The target is a TusA family sulfurtransferase from Sporomusaceae.

Target sequence: MKRLDMRGLSCPIPLMKTKEAMDAGAVELEVVVDEPAAWENISKLAISQGWQWVCSAGEGEWTLTLRKNA

Starting nanobody, numbered sequentially rather than by an antibody scheme: DVQLVESGGGLVQPGGSLRLSCAASGRTLSDDIVGWFRQAPGKEREFVVAIYKGGGIYDAVSLEGRFTISRDNAKNTVYLQINSLRPEDTAVYYCASSLRDIPRPRFREEDFDYWGQGTLVTVSS

In silico complex, binder last:
């Protein structure tokens, strides 16, 4: 599993880095962001790519776990 | 008519577990966002967790991962597994569904279209 700490980075960087990891062959990712738009866009990306997503909302940050569907 | 019926509530001891069910009739939940809310005595109803139509899950980190949502499409039912129960988890638990396609977070009661009657969970001391 690959972990991406994207806190402190503005859209679209967290989305772009997540897509890059997917394209590079990752099958499971953990992505941490601190902007609401970032998790929303990454969840949309996951849906469009056939991946499952789970988002845990904390104070000012979100952790997404992304898993490629079989 | 659309109905959501919660079940599985009851009296439990601290540290115990319960699985709540939300069974739907009148529509297929697999196309909805389904969420669980709870309302403790004297408090506002608060969001617990939701499952999106694609299977994505959005939960409140303050619940420390003790609440797990799942969906059984064959039974048109959504479950909420509650583990490591504490007295502060005592509340009426409500199932709700939203017909809307959601790109944004769901935090408010106004975002849900259908509601169940609630099921009471009491954690003794």
């Amino acid at each position: 599993m690959k972990r991406l700490d994207m806190r402190g980075l503005s859209c679209p960087i967290p989305l772009m880095k997540t897509k890059e990891a997917m394209d590079a062959g990752a099958v499971e990712l953990e992505v941490v962001v601190d902007e609401p738009a970032a998790w929303e866009n990454i969840s949309k990306l996951a849906i469009s790519q056939g991946w499952q997503w789970v988002c845990s909302a904390g104070e000012g940050e979100w952790t997404l776990t992304l898993r490629k569907n079989a | 008519d659309v109905q959501l019926v919660e079940s599985g509530g009851g009296l439990v001891q601290p540290g115990g577990s319960l699985r709540l069910s939300c069974a739907a009739s009148g529509r297929t939940l697999s196309d909805d966002i389904v969420g669980w809310f709870r309302q403790a005595p004297g408090k506002e109803r608060e969001f617990v967790v939701a499952i999106y139509k694609g299977g994505g899950i959005y939960d409140a980190v303050s619940l420390e991962g003790r609440f797990t949502i799942s969906r059984d499409n064959a039974k048109n039912t959504v479950y909420l597994q509650i583990n490591s129960l504490r007295p502060e988890d005592t509340a009426v638990y409500y199932c709700a569904s939203s017909l809307r396609d959601i790109p944004r977070p769901r935090f408010r009661e106004e975002d849900f279209d259908y509601w169940g009657q609630g099921t009471l969970v009491t954690v003794s001391s």

All structures here are predicted, and each mutation's effect comes from comparing computed interfaces, not from measurement.

## Variant 1: Y58→A

The starting design is the first baseline. Its CDR2 residue Y58 rests against target W39, C55, A57 and W62, and hydrogen-bonds to W62. With Y58→A, the nanobody ranks lower and has no reliably predicted placement. Alanine removes both the ring and the hydroxyl, probably leaving this largely hydrophobic patch unfilled.

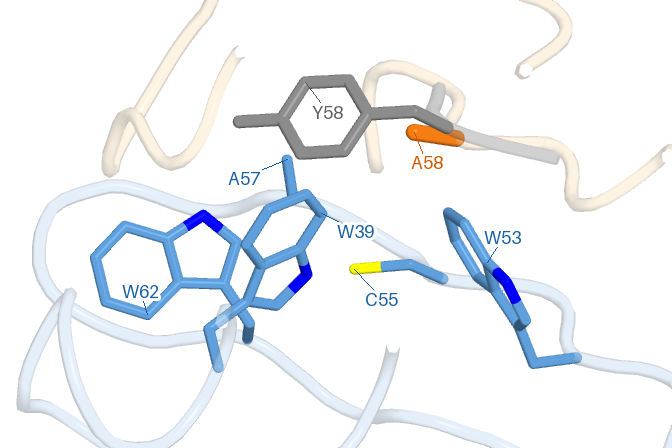
Y58→A near target W39, W53, C55, A57 and W62, with the old side chain gray, the new one orange and target residues blue. The close-ups each come from a single predicted structure, whose polar contacts are dashed; a bond that most other predictions lack is treated as absent in the text.

## Variant 2: Y52→Q

Y52, also in CDR2, lies against target W53. Y52→Q makes a poorer predicted binder, whose position on the target is uncertain. A flexible amide is likely a weak substitute for a broad ring beside tryptophan.

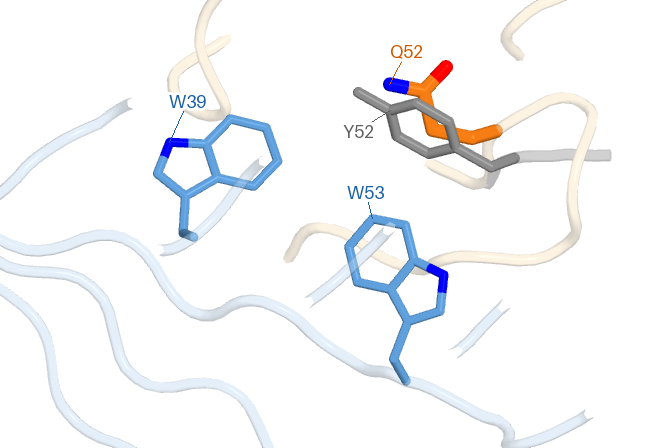
Y52→Q with target W39 and W53.

## Variant 3: Y52→K

Y52→K replaces the same ring, the partner of target W53, with a positively charged chain. This variant is far inferior by the score, and no dependable complex emerges. Lysine can interact favorably with aromatic rings, but here it apparently cannot replace tyrosine's flat surface.

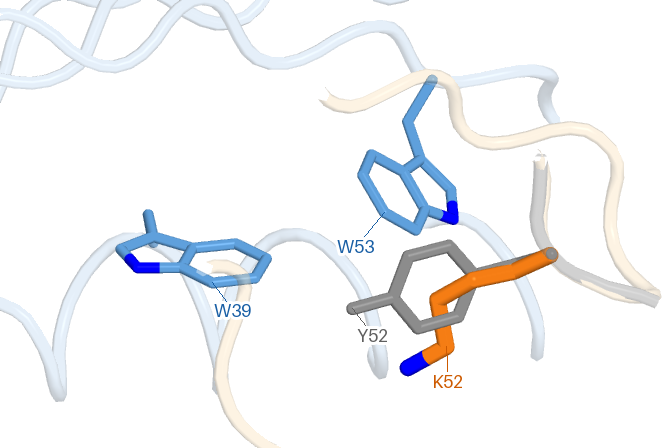
Y52→K, overlaid on the earlier design's pose, with target W39 and W53.

## Variant 4: G56→L

G56→L adds a branched side chain to a CDR2 glycine that only grazes target W53. Predicted binding is much weaker, and the docking is unresolved. There may be no room for leucine, or the loop may need a backbone shape that glycine adopts most easily.

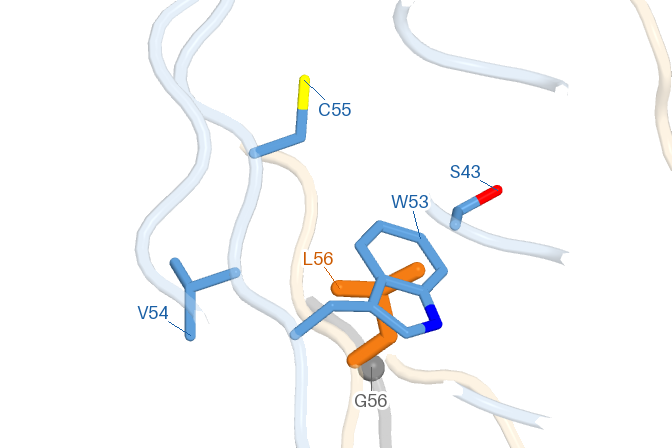
G56→L, overlaid on the earlier design's pose, with target S43, W53, V54 and C55.

## Variant 5: Y52→K and P105→L

Y52→K alters the contact with target W53, while P105→L replaces a CDR3 proline lying against target W39 and E40. The pair ranks far lower, with no trustworthy binding arrangement. Y52→K alone already causes a large drop, so we learn little about position 105.

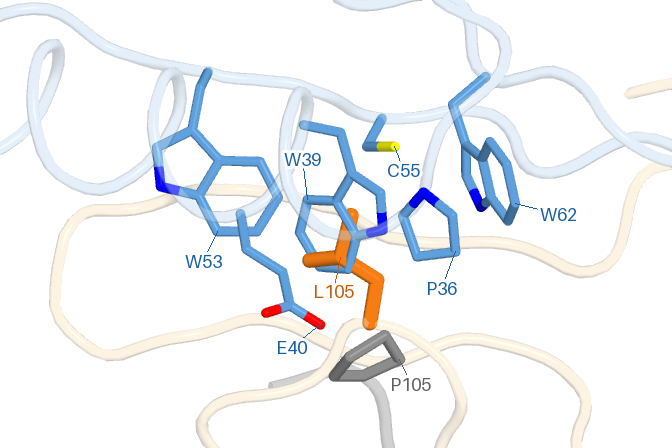
P105→L, overlaid on the earlier design's pose, with target P36, W39, E40, W53, C55 and W62.

## Variant 6: G56→R and D59→G

G56→R puts a long, charged side chain where glycine skims target W53. D59→G changes a CDR2 residue that forms backbone hydrogen bonds with target C55 and A57, and that touches and hydrogen-bonds to S56. The result is a much poorer predicted binder that cannot be placed with confidence. Crowding at 56 or a looser backbone at 59 could be responsible, but the effects cannot be separated.

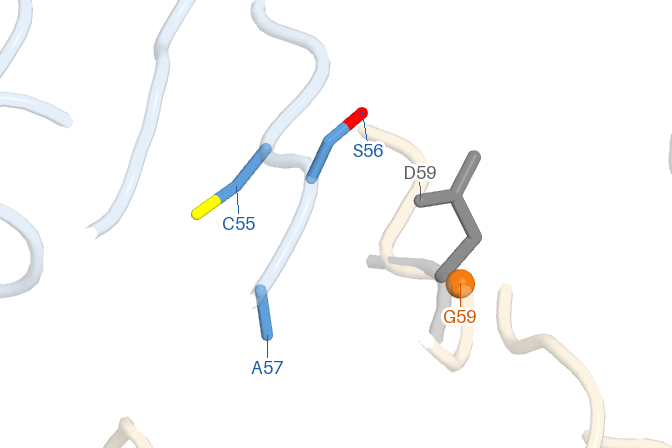
D59→G, overlaid on the earlier design's pose, with target C55, S56 and A57.

## Variant 7: R104→K

In CDR3, R104 makes only a glancing contact with target E40. R104→K, which keeps the positive charge, is superior by the score and becomes the baseline. Lysine lightly brushes target W39 and E40, while binder P105 loses its contact with W39. These small shifts do not explain the gain.

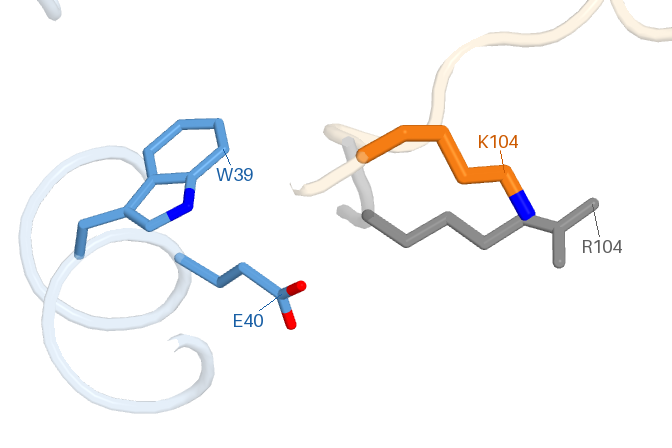
R104→K with target W39 and E40.

## Variant 8: D59→S

D59→S shortens and neutralizes the residue that pairs with the backbone of target C55 and A57 and engages S56. The ranking is essentially unchanged, and the baseline stays. Serine keeps the backbone hydrogen bonds but gives up the interactions with S56, while binder Y58 gains contact with target W53. This suggests that the main chain matters more at 59 than the negative charge does.

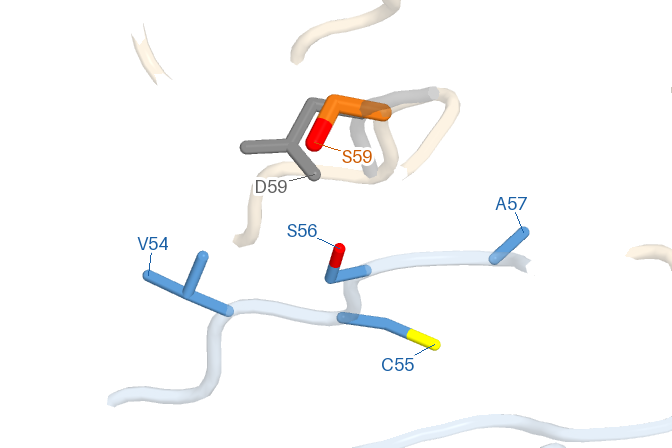
D59→S with target V54, C55, S56 and A57.

## Variant 9: Y52→H

Y52→H offers target W53 a different aromatic ring in place of tyrosine. The variant is predicted to bind much more weakly, and its orientation is uncertain. Histidine is smaller and more polar, so aromatic character alone seems insufficient here.

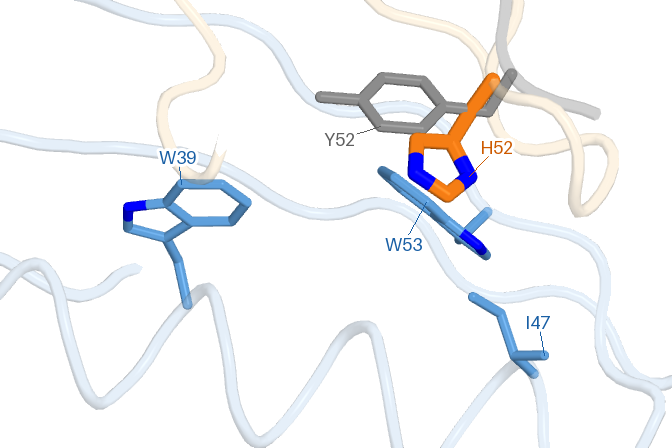
Y52→H with target W39, I47 and W53.

## Variant 10: Y58→R

In the current baseline, Y58 still sits against target W39, C55, A57 and W62. Y58→R ranks far lower and yields no convincing complex. Arginine has length and a flat end group, but it probably fits this patch poorly and brings a charge that is costly to bury.

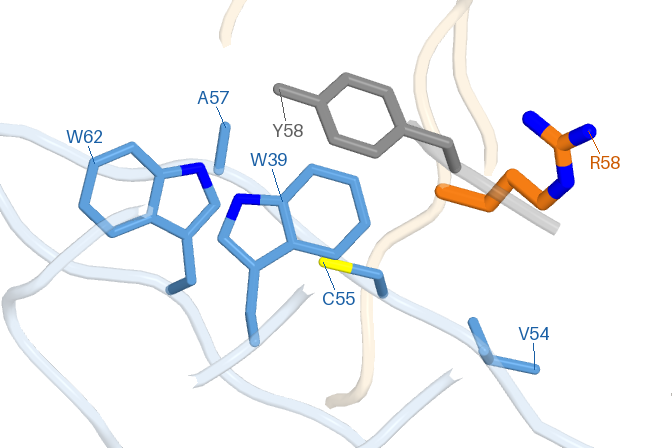
Y58→R with target W39, V54, C55, A57 and W62.

## Variant 11: G56→I

Binder G56 now lightly touches target Q52 and W53. G56→I gives a far poorer predicted binder, with no settled placement. Isoleucine branches right beside the backbone, and its result, like leucine's, points to a need for little bulk or for glycine's conformational freedom.

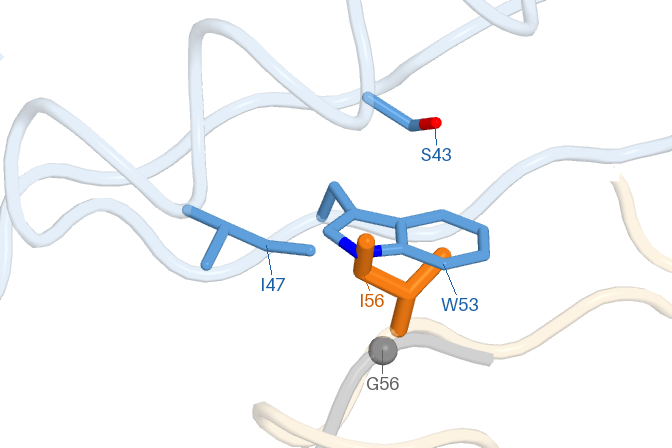
G56→I, overlaid on the earlier design's pose, with target S43, I47 and W53.

## Variant 12: I57→Y

I57 in CDR2 forms backbone hydrogen bonds with target W53 and C55, pairing with that strand as in a β-sheet, and leans on V54. I57→Y is inferior by the score. Tyrosine keeps these contacts, but binder D59 loses its interactions with target S56, and framework residue V61 loses its backbone hydrogen bond to target A57. The larger ring may loosen the pairing farther along the strand, so a mutation's cost can appear several residues away.

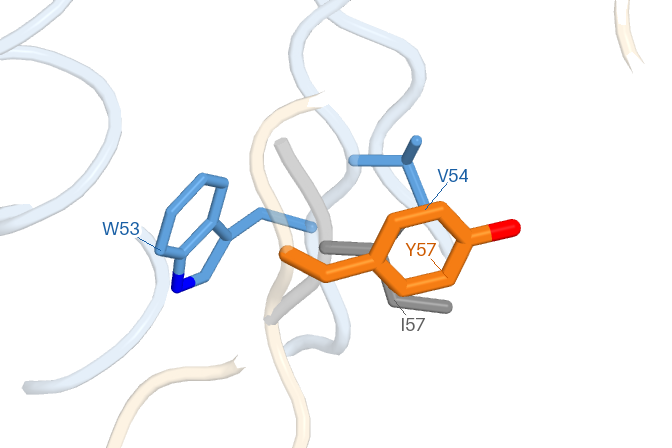
I57→Y with target W53 and V54.

## Variant 13: Y52→K

Y52→K again removes the ring beside target W53, this time in the baseline carrying K104. It ranks far lower, and the model finds no reliable way to dock it. The CDR3 mutation evidently does not relieve the apparent need for tyrosine at 52.

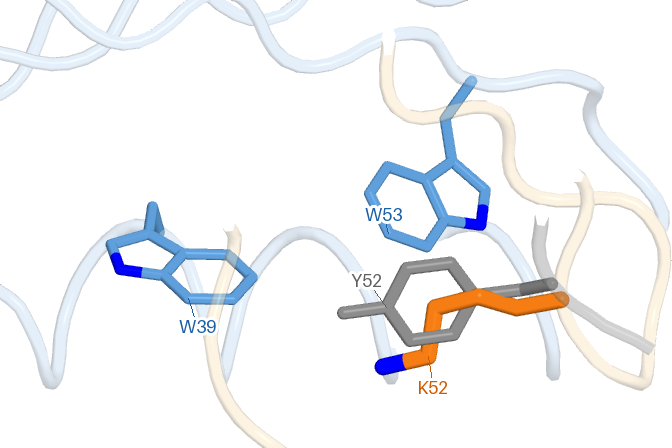
Y52→K with target W39 and W53.

## Variant 14: Y58→L

Y58→L keeps a hydrophobic side chain where tyrosine meets target W39, C55, A57 and W62. Much weaker binding is predicted, and the geometry of the complex is in doubt. Hydrophobicity alone seems inadequate, since leucine lacks tyrosine's reach, flat face and hydroxyl.

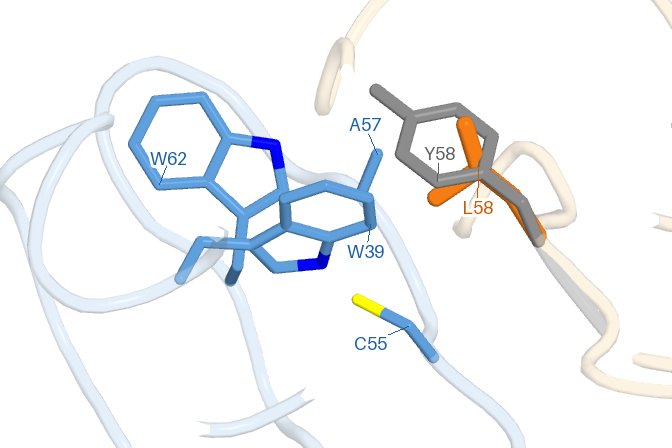
Y58→L with target W39, C55, A57 and W62.

## Variant 15: P103→F

P103 in CDR3 rests on target W39. P103→F produces a better predicted binder, and this variant takes over as the baseline. Phenylalanine keeps W39 and extends to E40, S43 and K44 on the target helix, and to W53 on the strand. The ring probably fills space that proline leaves open, covering tryptophan surface and the nonpolar parts of the charged side chains.

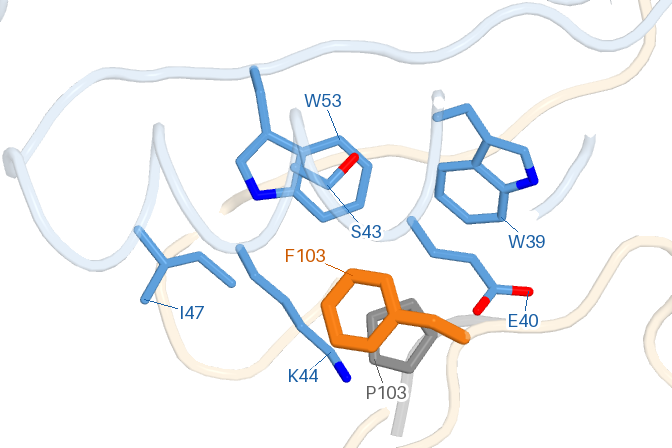
P103→F with target W39, E40, S43, K44, I47 and W53.

## Variant 16: F103→L

F103→L swaps the ring touching target W39, E40, S43, K44 and W53 for a smaller aliphatic group. By the score, it is far inferior to the baseline. Leucine reaches the same residues except S43, a modest change for so large a drop. The likely difference is quality of fit, with a broad ring matching this tryptophan-flanked surface more closely.

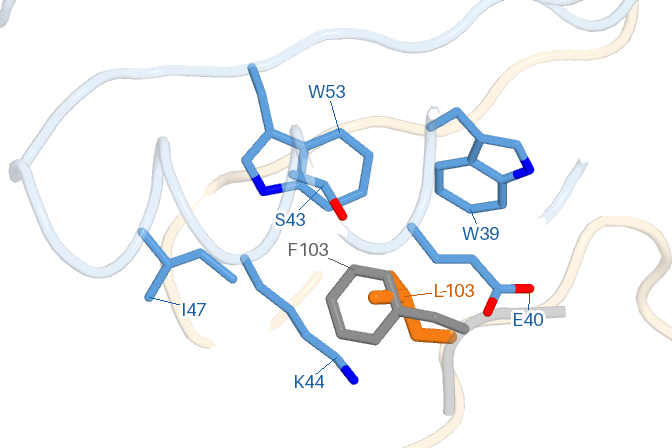
F103→L with target W39, E40, S43, K44, I47 and W53.

## Variant 17: Y58→L

Y58→L now enters the baseline carrying F103, where Y58 touches target W39, C55, A57 and W62 and hydrogen-bonds to W62. The variant ranks far lower. This time the contacts can be read: leucine retains only C55, losing A57 and both tryptophans. That supports the inference that tyrosine's size and shape are needed to span the patch.

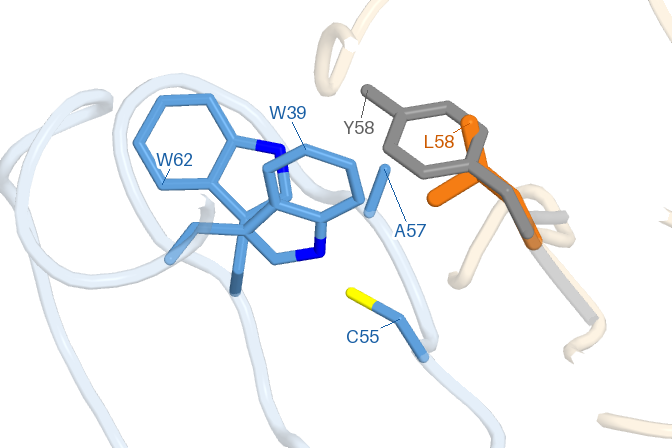
Y58→L with target W39, C55, A57 and W62.

## Variant 18: G54→D and D59→E

G54→D adds an acidic side chain at a CDR2 position with no consistent target contact. D59→E lengthens the residue that engages target S56 and the backbone of C55 and A57. Together they are predicted to bind much more tightly, and both enter the baseline.

D54 touches target I47 and hydrogen-bonds to W53. E59 preserves the aspartate's interactions and also reaches target V54, while binder F103 loses contact with target S43. A new polar anchor and wider coverage of the strand are both plausible contributors, but neither mutation is tested alone.

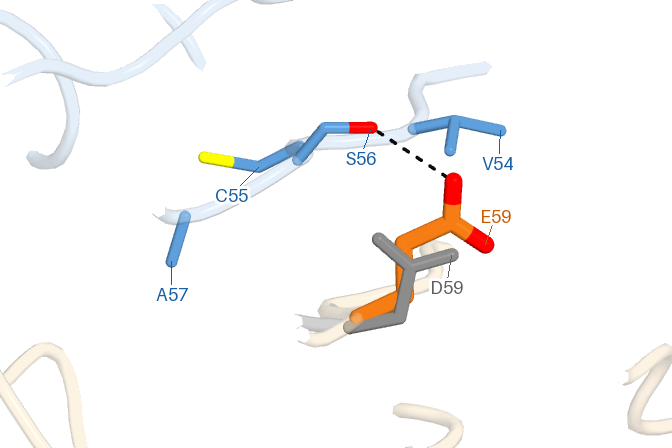
D59→E with target V54, C55, S56 and A57.

## Variant 19: Y52→N

Y52→N places a short amide where tyrosine lies against target W53. It is a far poorer predicted binder than the baseline. Asparagine hardly reaches W53, and other contacts rearrange. Binder Y58 gains target W53 but loses C55, A57 and its hydrogen bond to W62, while binder F103 picks up target I47 and P105 picks up W39. Y52 therefore seems to help position its neighbors as well as supplying a contact of its own.

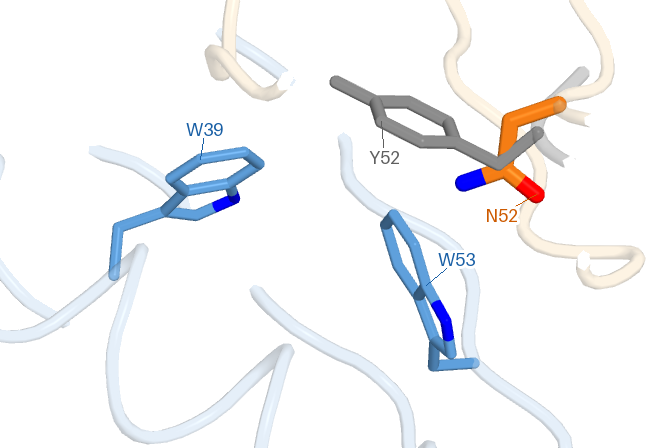
Y52→N with target W39 and W53.

## What this target wants from a binder

The best design is variant 18, carrying G54→D, D59→E, P103→F and R104→K. It ranks far higher than the start, and its interface is predicted with confidence.

Final sequence: DVQLVESGGGLVQPGGSLRLSCAASGRTLSDDIVGWFRQAPGKEREFVVAIYKDGGIYEAVSLEGRFTISRDNAKNTVYLQINSLRPEDTAVYYCASSLRDIFKPRFREEDFDYWGQGTLVTVSS

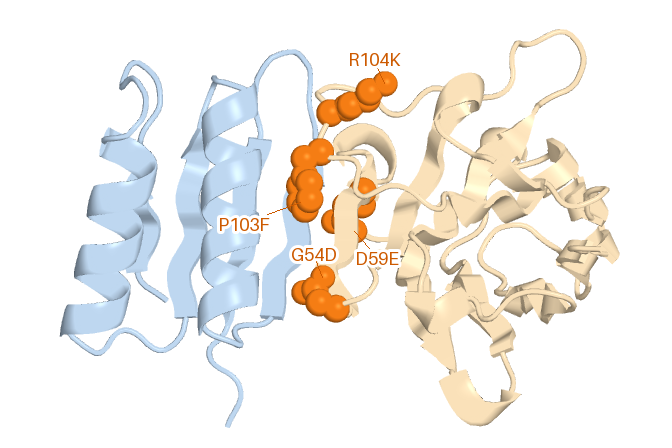
The whole final complex, with the target pale blue, the binder pale orange and the side chains that differ from the start as orange spheres.

The predictions favor a binder that pairs with the target's strand from W53 to A57. Binder I57, E59 and V61 supply the backbone hydrogen bonds, with I57 also lying on target V54 and V61 on S56, A57 and G58. Isoleucine is preferred to the bulkier tyrosine at 57. Position 59 is more tolerant, with serine about equal to aspartate. Glutamate there is favored together with D54, which reaches target I47 and W53, although their separate contributions are unknown.

Around this pairing, the models favor large aromatic side chains against the target's tryptophans. Binder Y52 meets W53, Y58 spans the patch containing W39 and W62, and F103 links W39, E40 and K44 on the helix to W53. Nearby, binder P105 ends up against target P36, and lysine is preferred to arginine at 104 for no clear structural reason.

The predictions argue against replacing either tyrosine: glutamine, lysine, histidine and asparagine all rank lower at 52, as do alanine, arginine and leucine at 58. They also disfavor trading F103 for leucine, or adding bulk at 56, where glycine outranks every replacement tried.